# Replacements in an antibody Fv against glutaredoxin

Target, glutaredoxin from Enterobacterales: MQIFDKIKKQINNNHVILYMKGNPKNPQCGFSDRTVKIILFYKIKFTYIDVLKNPDIRKYLPKYANWPTFPQLWVNKELIGGYDILYTLHNNGQLKNILNFKNII

Starting Fv, numbered sequentially along each chain: VH: QVQLVQSGAEVKKPGASVKVSCKASGYNIIHHFSHWVRQAPGQGLEWMGWITYAEGDTNYAQKFQGRVTMTRDTSISTAYMELSRLRSDDTAVYYCARARPGLGGVRSGALDYWGQGTLVTVSS VL: DIQMTQSPSSLSASVGDRVTITCRASQSVRNALNWYQQKPGKAPKLLIYAADRLQSGVPSRFSGSGSGTDFTLTISSLQPEDFATYYCQQGLDLTDTFGQGTKVEIK

Computed backbone of the complex, before any changes:
């Protein structure tokens, strides 16, 4: 499978997916850690991909997304952003509505 | 307001190098690809490559591989393009441009803001 | 690399005319097709991104359509400020490619 097709499938098949360094129980960078803590506040189902264990995704997702940094939160096939955007959306009350967008699992 | 401001025009002799700068303001640069595109007189747009501010990753068009070097200095929000072993057919306007991020799932790779351009003239 | 071919290379039109410019990709670029306007001595300006989305500040007389390999830029009623050269560009893969341009001139 071409790597862009793999990434597209992950995003299409997972309503909320977080690409991060490490995993939710053991984040491997401060931005991933803070981002996961924000998402866990909302107590929603989400998928994660540890890009340190998936070097093909770490290499190609930046260009696929036109977004060169991690973490990346994708909701309903849309890139929401990384830590700084999520922090702003969390603090202004908008992240709840984005995460509560209708789920089909 | 997004701005990309480039260094001034340059006149070079064949065999020399040129380094063009592009200073960004009005946005968070670490989330963007910075592109370089040139245009020879009377010709179309020619993509040269991109660089990321975050990690300094690059990708160059095959035509320029081995002659182009793109760098950045995140502390002053500035991207650089250096072209070596200049020839007369490198006479062009050199633009920097930023790529639109894929926020909201719209990933087109569009170049939504451009610098004013830098004329590089190569003549003996 | 994905080749981008524009048609026509140039055209002459009058104010008020409907203008159509096409762009063909050598392989599918899905909807990662963007349109730019360039006036002499100026940097290109993004008009349309993702095939059919209007960039902020661009007049609604500009529209884009198509997907895959065949794309169209339409100006519904040409204005004096629309005489320019228009470029398509694909941004799907690791390398970008521009069409050769279409010059729109006053008749």
């Amino acid at each position: 499978m071409q790597i862009f097709d793999k990434i597209k499938k992950q995003i299409n098949n997972n309503h909320v997916i977080l690409y991060m360094k490490g995993n939710p129980k053991n984040p491997q960078c401060g931005f991933s850690d803070r981002t996961v803590k924000i998402i866990l506040f909302y107590k929603i189902k989400f998928t994660y991909i540890d890009v340190l264990k998936n070097p093909d995704i770490r290499k190609y997702l930046p260009k696929y997304a036109n977004w060169p940094t991690f973490p990346q939160l994708w909701v309903n096939k849309e890139l929401i952003g990384g830590y700084d955007i999520l922090y702003t959306l969390h603090n202004n009350g908008q992240l709840k509505n984005i995460l509560n967008f209708k789920n089909i699992i | 307001q997004v701005q990309l401001v480039q260094s001034g025009a340059e006149v070079k002799k064949p065999g020399a190098s040129v380094k063009v700068s592009c200073k960004a303001s009005g946005y968070n640069i670490i989330h963007h690809f910075s592109h370089w595109v040139r245009q020879a007189p009377g010709q179309g747009l020619e993509w040269m490559g991109w660089i990321t501010y975050a990690e300094g990753d690059t990708n160059y068009a095959q035509k320029f591989q081995g002659r182009v070097t793109m760098t950045r200095d995140t502390s002053i929000s500035t991207a650089y393009m250096e072209l070596s072993r200049l020839r007369s057919d490198d006479t062009a306007v050199y633009y920097c441009a930023r790529a639109r991020p894929g926020l909201g799932g719209v990933r087109s790779g569009a170049l939504d803001y451009w610098g004013q351009g830098t004329l590089v003239t190569v003549s003996s | 690399d994905i080749q981008m071919t524009q048609s026509p290379s140039s055209l002459s039109a009058s104010v008020g005319d409907r203008v159509t410019i096409t762009c063909r990709a050598s392989q599918s670029v899905r909807n990662a097709l963007n349109w730019y306007q360039q006036k002499p001595g100026k940097a290109p300006k993004l008009l349309i991104y993702a095939a059919d989305r209007l960039q902020s500040g661009v007049p609604s007389r500009f529209s884009g359509s198509g997907s895959g390999t065949d794309f169209t830029l339409t100006i519904s009623s040409l204005q004096p400020e629309d005489f320019a050269t228009y470029y398509c560009q694909q941004g799907l893969d690791l390398t970008d490619t521009f069409g050769q341009g279409t010059k729109v001139e006053i008749k």

All structures and outcomes here were computed rather than measured, and real binding may differ.

## VL p.Leu94Ile

VL Leu94, in CDR-L3, lay against the target's helical residues Tyr60 and Lys63. Relative to the starting design, isoleucine made the predicted interaction much stronger, and this mutant became the parent. It kept both contacts and added target Lys59, so its earlier branch point probably fitted the helix better. Elsewhere, VH Phe33 reached target Trp67, while VH His31 lost a hydrogen bond to target Thr69.

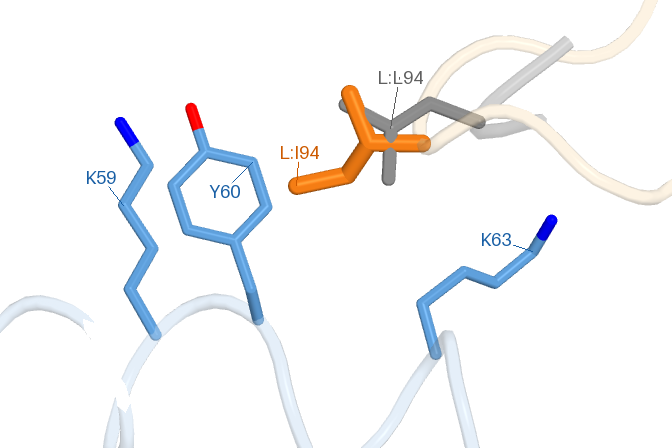
VL p.Leu94Ile, with the old side chain gray, the new one orange, and target Lys59, Tyr60 and Lys63 blue. In every panel, a dashed line is a polar contact in that particular model; the text goes by what most predictions agree on, which may be fewer bonds.

## VH p.Gly109Asn

VH Gly109, in CDR-H3, hydrogen-bonded through its backbone to target Asn66. With asparagine, the modelled hold on the target loosened sharply. Packing against Asn66 replaced that bond, and contacts from VH Arg107 to target Trp74 and VL Gly91 to target Lys63 disappeared. Making room for a side chain seems to have disturbed the neighbouring loops.

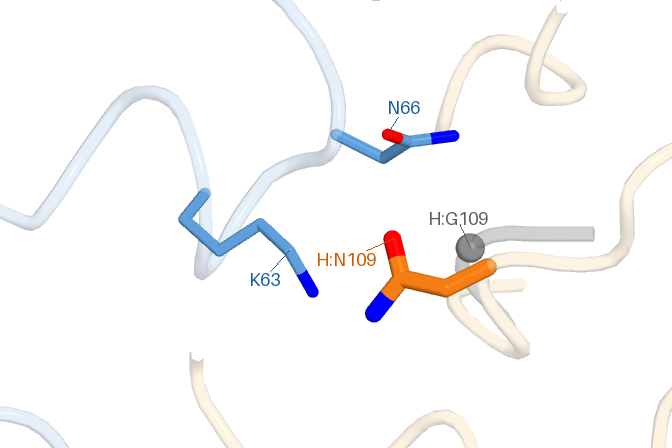
VH p.Gly109Asn beside target Lys63 and Asn66.

## VH p.Thr52Tyr

In CDR-H2, VH Thr52 rested on target Pro68. Tyrosine made for a far worse predicted binder. The ring touched target Pro62 as well as Pro68, but VH Asp57 lost its salt bridge to target Arg58, VH Phe33 left target Trp67, and VH Gly109 lost its hydrogen bond. The ring was probably too bulky for this spot.

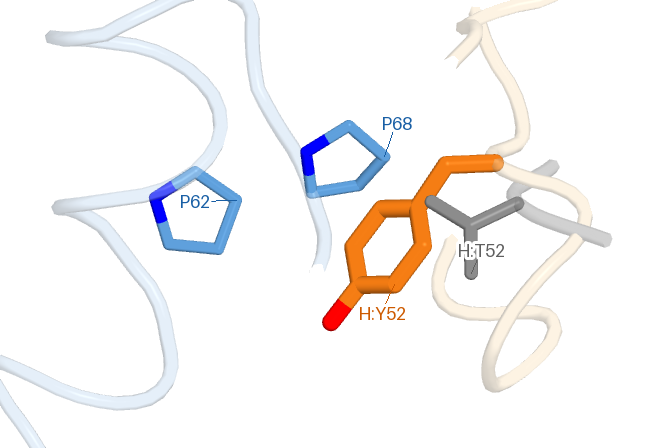
VH p.Thr52Tyr with target Pro62 and Pro68.

## VH p.Leu103Tyr

VH Leu103, in CDR-H3, sat in a hydrophobic patch formed by target Trp67, Leu79 and Ile85. In a word, the prediction for tyrosine was worse. It kept the first two contacts but lost Ile85, suggesting that a flat ring with a polar tip suited the patch less well than a branched aliphatic chain.

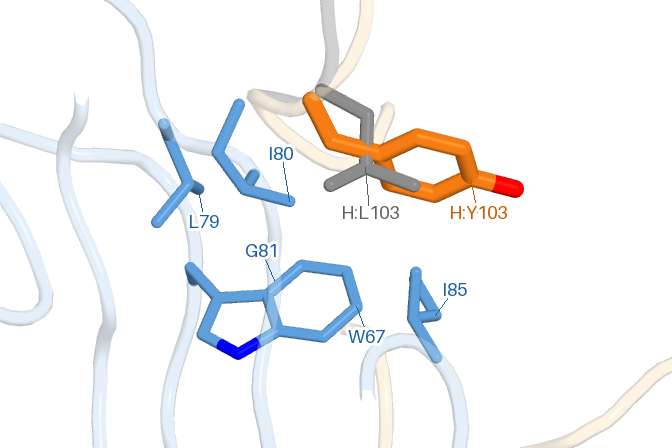
VH p.Leu103Tyr among target Trp67, Leu79 and Ile85.

## VH p.Asp57Asn

VH Asp57, in CDR-H2, formed the salt bridge with target Arg58. Once asparagine was introduced, binding was expected to weaken. The amide found no lasting partner on the target, and the VH Phe33 contact with target Trp67 and the VH Gly109 bond went too. As the two side chains are nearly the same size, the missing charge was the likely cause.

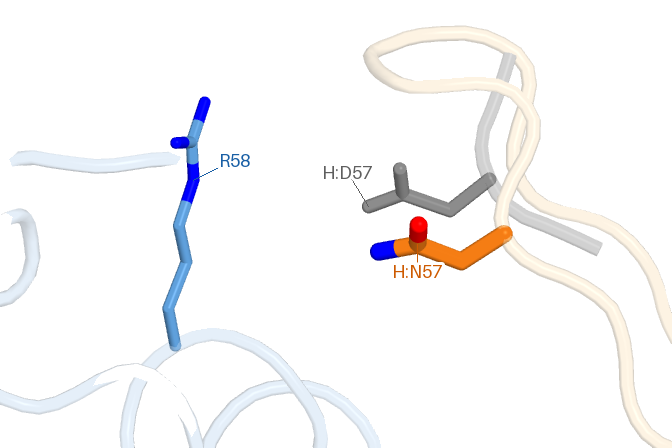
VH p.Asp57Asn near target Arg58.

## VL p.Asp96Glu

VL Asp96, in CDR-L3, paired its charge with target Lys63. Compared with the parent, glutamate made the computed interaction weaker. The salt bridge survived and gained some packing, but backbone hydrogen bonds from VL Asp93 to that lysine and VH Gly109 to target Asn66 were lost. The extra methylene may have shifted the lysine within its network of partners.

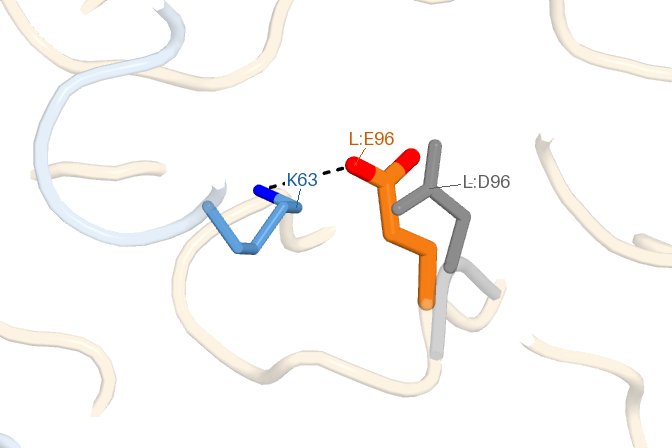
VL p.Asp96Glu beside target Lys63.

## VH p.Phe33Val

VH Phe33, in CDR-H1, nestled among target Pro62, Lys63, Asn66, Trp67 and Pro68. With valine, the predicted grip loosened greatly. Only the Asn66 contact remained, and other losses included the VH Asp57 salt bridge. VH Ile30 and His31 picked up target Thr69, but this apparently could not replace the broad surface of the ring.

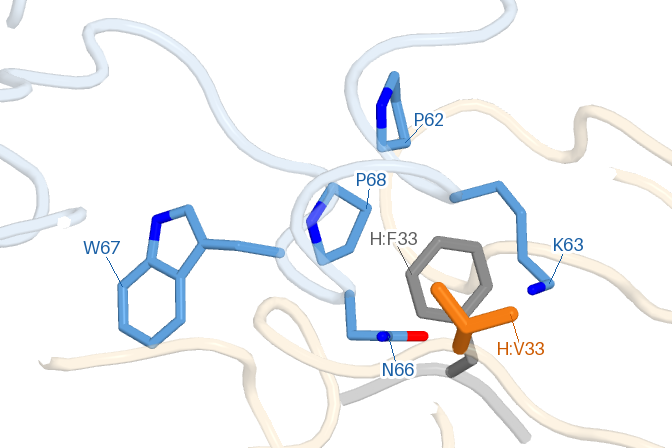
VH p.Phe33Val among target Pro62, Lys63, Asn66, Trp67 and Pro68.

## VH p.Gly109Phe

This replacement put a ring on VH Gly109, whose backbone bonded to target Asn66. It made for a much poorer binder in the prediction. The Fv could not be placed reliably on the target, so crowding was a plausible explanation, but no contacts could confirm it.

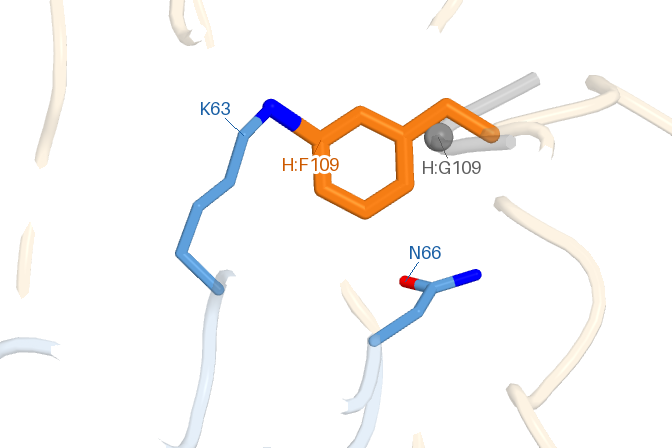
VH p.Gly109Phe with target Lys63 and Asn66.

## VH p.Gly109Leu

Leucine placed an aliphatic side chain at the same CDR-H3 position next to target Asn66. In short, the computed result was far worse. Again the binding geometry was too uncertain to interpret. Polar, aromatic and aliphatic replacements had all fared badly, suggesting that the loop needed glycine's small size or backbone freedom.

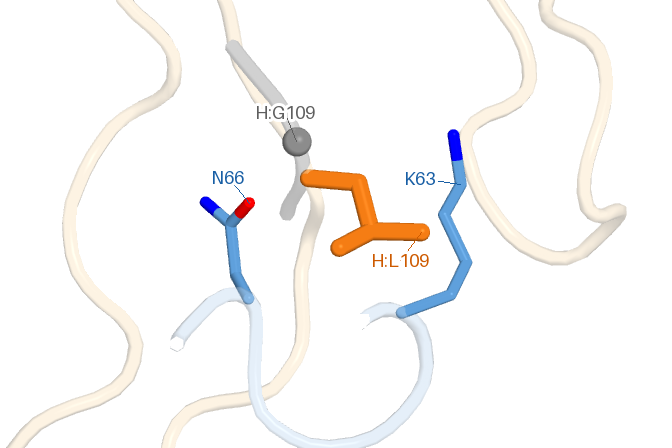
VH p.Gly109Leu with target Lys63 and Asn66.

## VH p.His31Gln

VH His31, in CDR-H1, leaned on target Trp67 and hydrogen-bonded to target Asp84. With glutamine introduced, binding was expected to stay about the same, and the parent was retained. The Trp67 packing persisted, while the Asp84 bond and the VH Gly109 bond dropped out. Neither seemed essential, so losing the latter probably did not by itself explain the earlier setbacks.

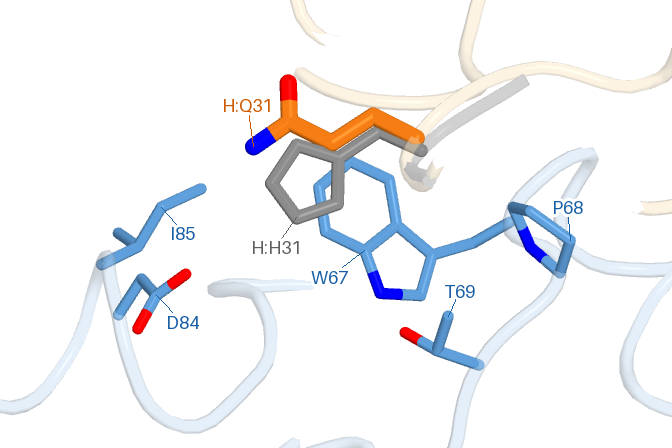
VH p.His31Gln near target Trp67, Thr69, Asp84 and Ile85.

## VH p.Ser34Leu

VH Ser34, in CDR-H1, had no consistent contact with the target. Relative to the parent, leucine strengthened the predicted interaction, and this mutant became the new parent. Leucine did not engage the target either, but VH His31 now reached target Ile85. The effect was presumably indirect, perhaps through packing within the Fv that repositioned the loop.

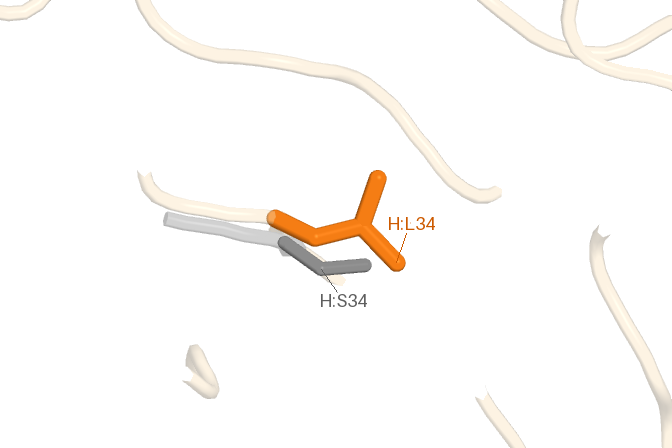
VH p.Ser34Leu, with no target residue close enough to show.

## VH p.Pro101Ser

VH Pro101, in CDR-H3, lay against target Trp67. With serine, the modelled hold tightened, and the replacement was carried into the parent. Serine still touched Trp67, and the VH Ser108 backbone gained a hydrogen bond to target Asn66. Meanwhile VH Gly102 lost its backbone bond to target Ala65, and VH Phe33 moved off Trp67. Removing proline's constraint may have let the loop settle more comfortably around Asn66.

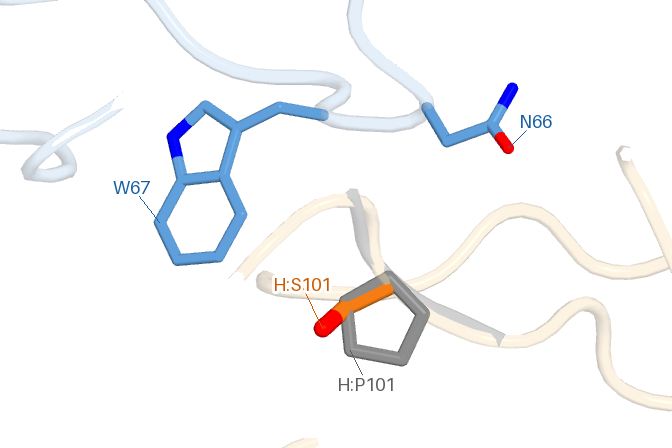
VH p.Pro101Ser beside target Asn66 and Trp67.

## VL p.Leu92Ile

VL Leu92, in CDR-L3, only grazed target Phe4 and Lys63. Isoleucine made for an essentially unchanged predicted binder and was not kept. It brushed the same residues just as lightly, probably too lightly for the branching to matter.

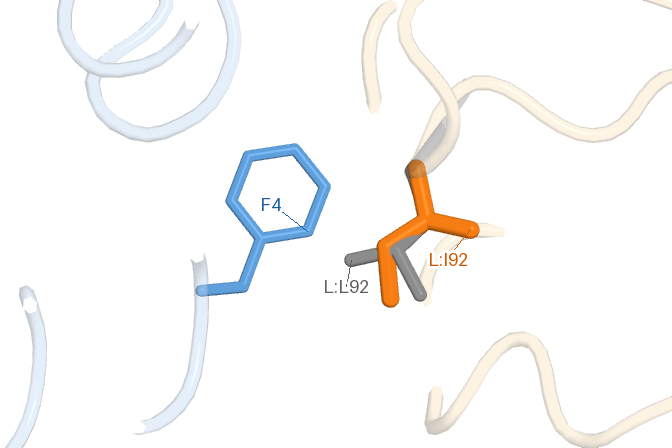
VL p.Leu92Ile near target Phe4.

## VH p.Phe33Tyr

In this parent, VH Phe33 contacted target Pro62, Lys63, Asn66 and Pro68. Put briefly, the prediction for tyrosine was much worse. The ring kept all those partners and added a hydrogen bond to the Lys63 backbone, so the contacts did not explain the result. One possibility is that burying the hydroxyl cost more than the bond repaid.

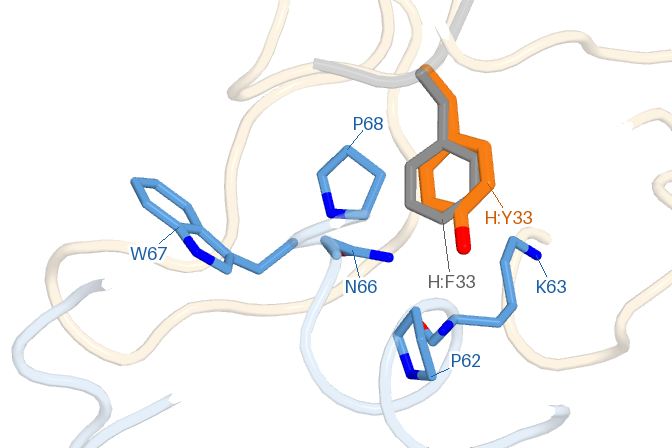
VH p.Phe33Tyr among target Pro62, Lys63, Asn66 and Pro68.

## VL p.Leu92Tyr

This mutant put a ring where VL Leu92 skimmed target Phe4 and Lys63. With tyrosine in place, binding was expected to remain much as before, and the parent stood. The ring made fuller contact with Phe4 without evident benefit, again suggesting a tolerant position at the rim of the interface.

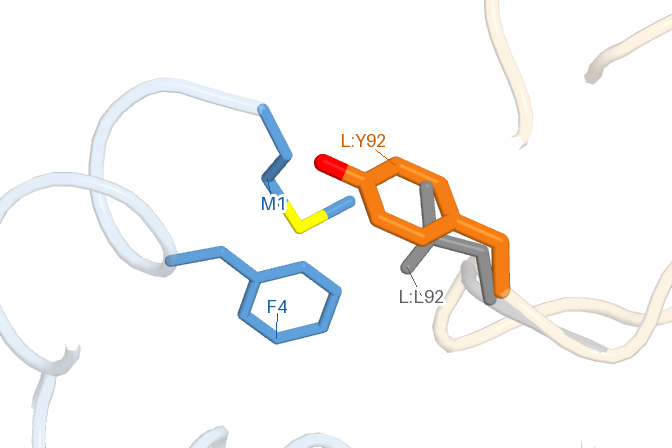
VL p.Leu92Tyr near target Met1 and Phe4.

## VH p.Ser34Leu / VH p.Pro101Ser / VL p.Leu94Ile

The best design carried these three replacements. It ranked far above the start in the predictions, with a confidently modelled interface.

Its sequence: VH: QVQLVQSGAEVKKPGASVKVSCKASGYNIIHHFLHWVRQAPGQGLEWMGWITYAEGDTNYAQKFQGRVTMTRDTSISTAYMELSRLRSDDTAVYYCARARSGLGGVRSGALDYWGQGTLVTVSS VL: DIQMTQSPSSLSASVGDRVTITCRASQSVRNALNWYQQKPGKAPKLLIYAADRLQSGVPSRFSGSGSGTDFTLTISSLQPEDFATYYCQQGLDITDTFGQGTKVEIK

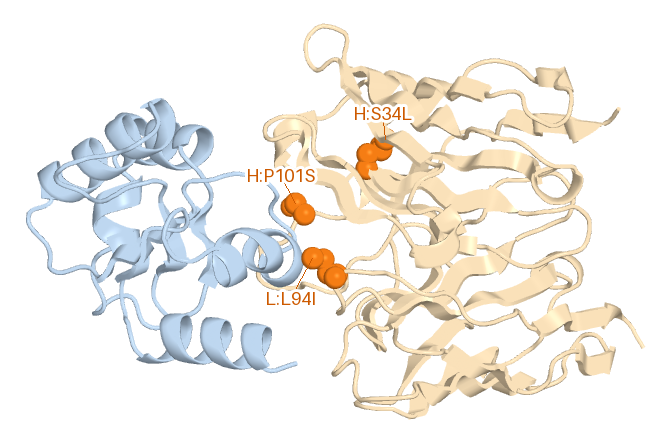
The whole complex, with the target pale blue, the Fv pale orange, and VH Leu34, VH Ser101 and VL Ile94 as orange spheres.

The predictions favoured a binder fitted closely to the target's helix and loop from Arg58 to Pro68. Packing came from phenylalanine at VH 33 against target Pro62, Lys63, Asn66 and Pro68, a compact threonine at VH 52, leucine at VH 103 against target Trp67 and Leu79, and isoleucine at VL 94 along target Lys59 and Tyr60. VH Arg107, which was never varied, lay across target Tyr64 to Asn66 and Trp74.

The target's Arg58 and Lys63 were best met by aspartates at VH 57 and VL 96, respectively, while its Asn66 was held by the CDR-H3 backbone. Glycine at VH 109, serine at VH 101 and leucine at VH 34 were preferred, probably for their effects on loop shape. VH 31 and VL 92 tolerated the replacements tried. The predictions argued against adding a side chain at VH 109, shrinking or hydroxylating VH Phe33, placing tyrosine at VH 52 or 103, neutralising VH Asp57, or lengthening VL Asp96.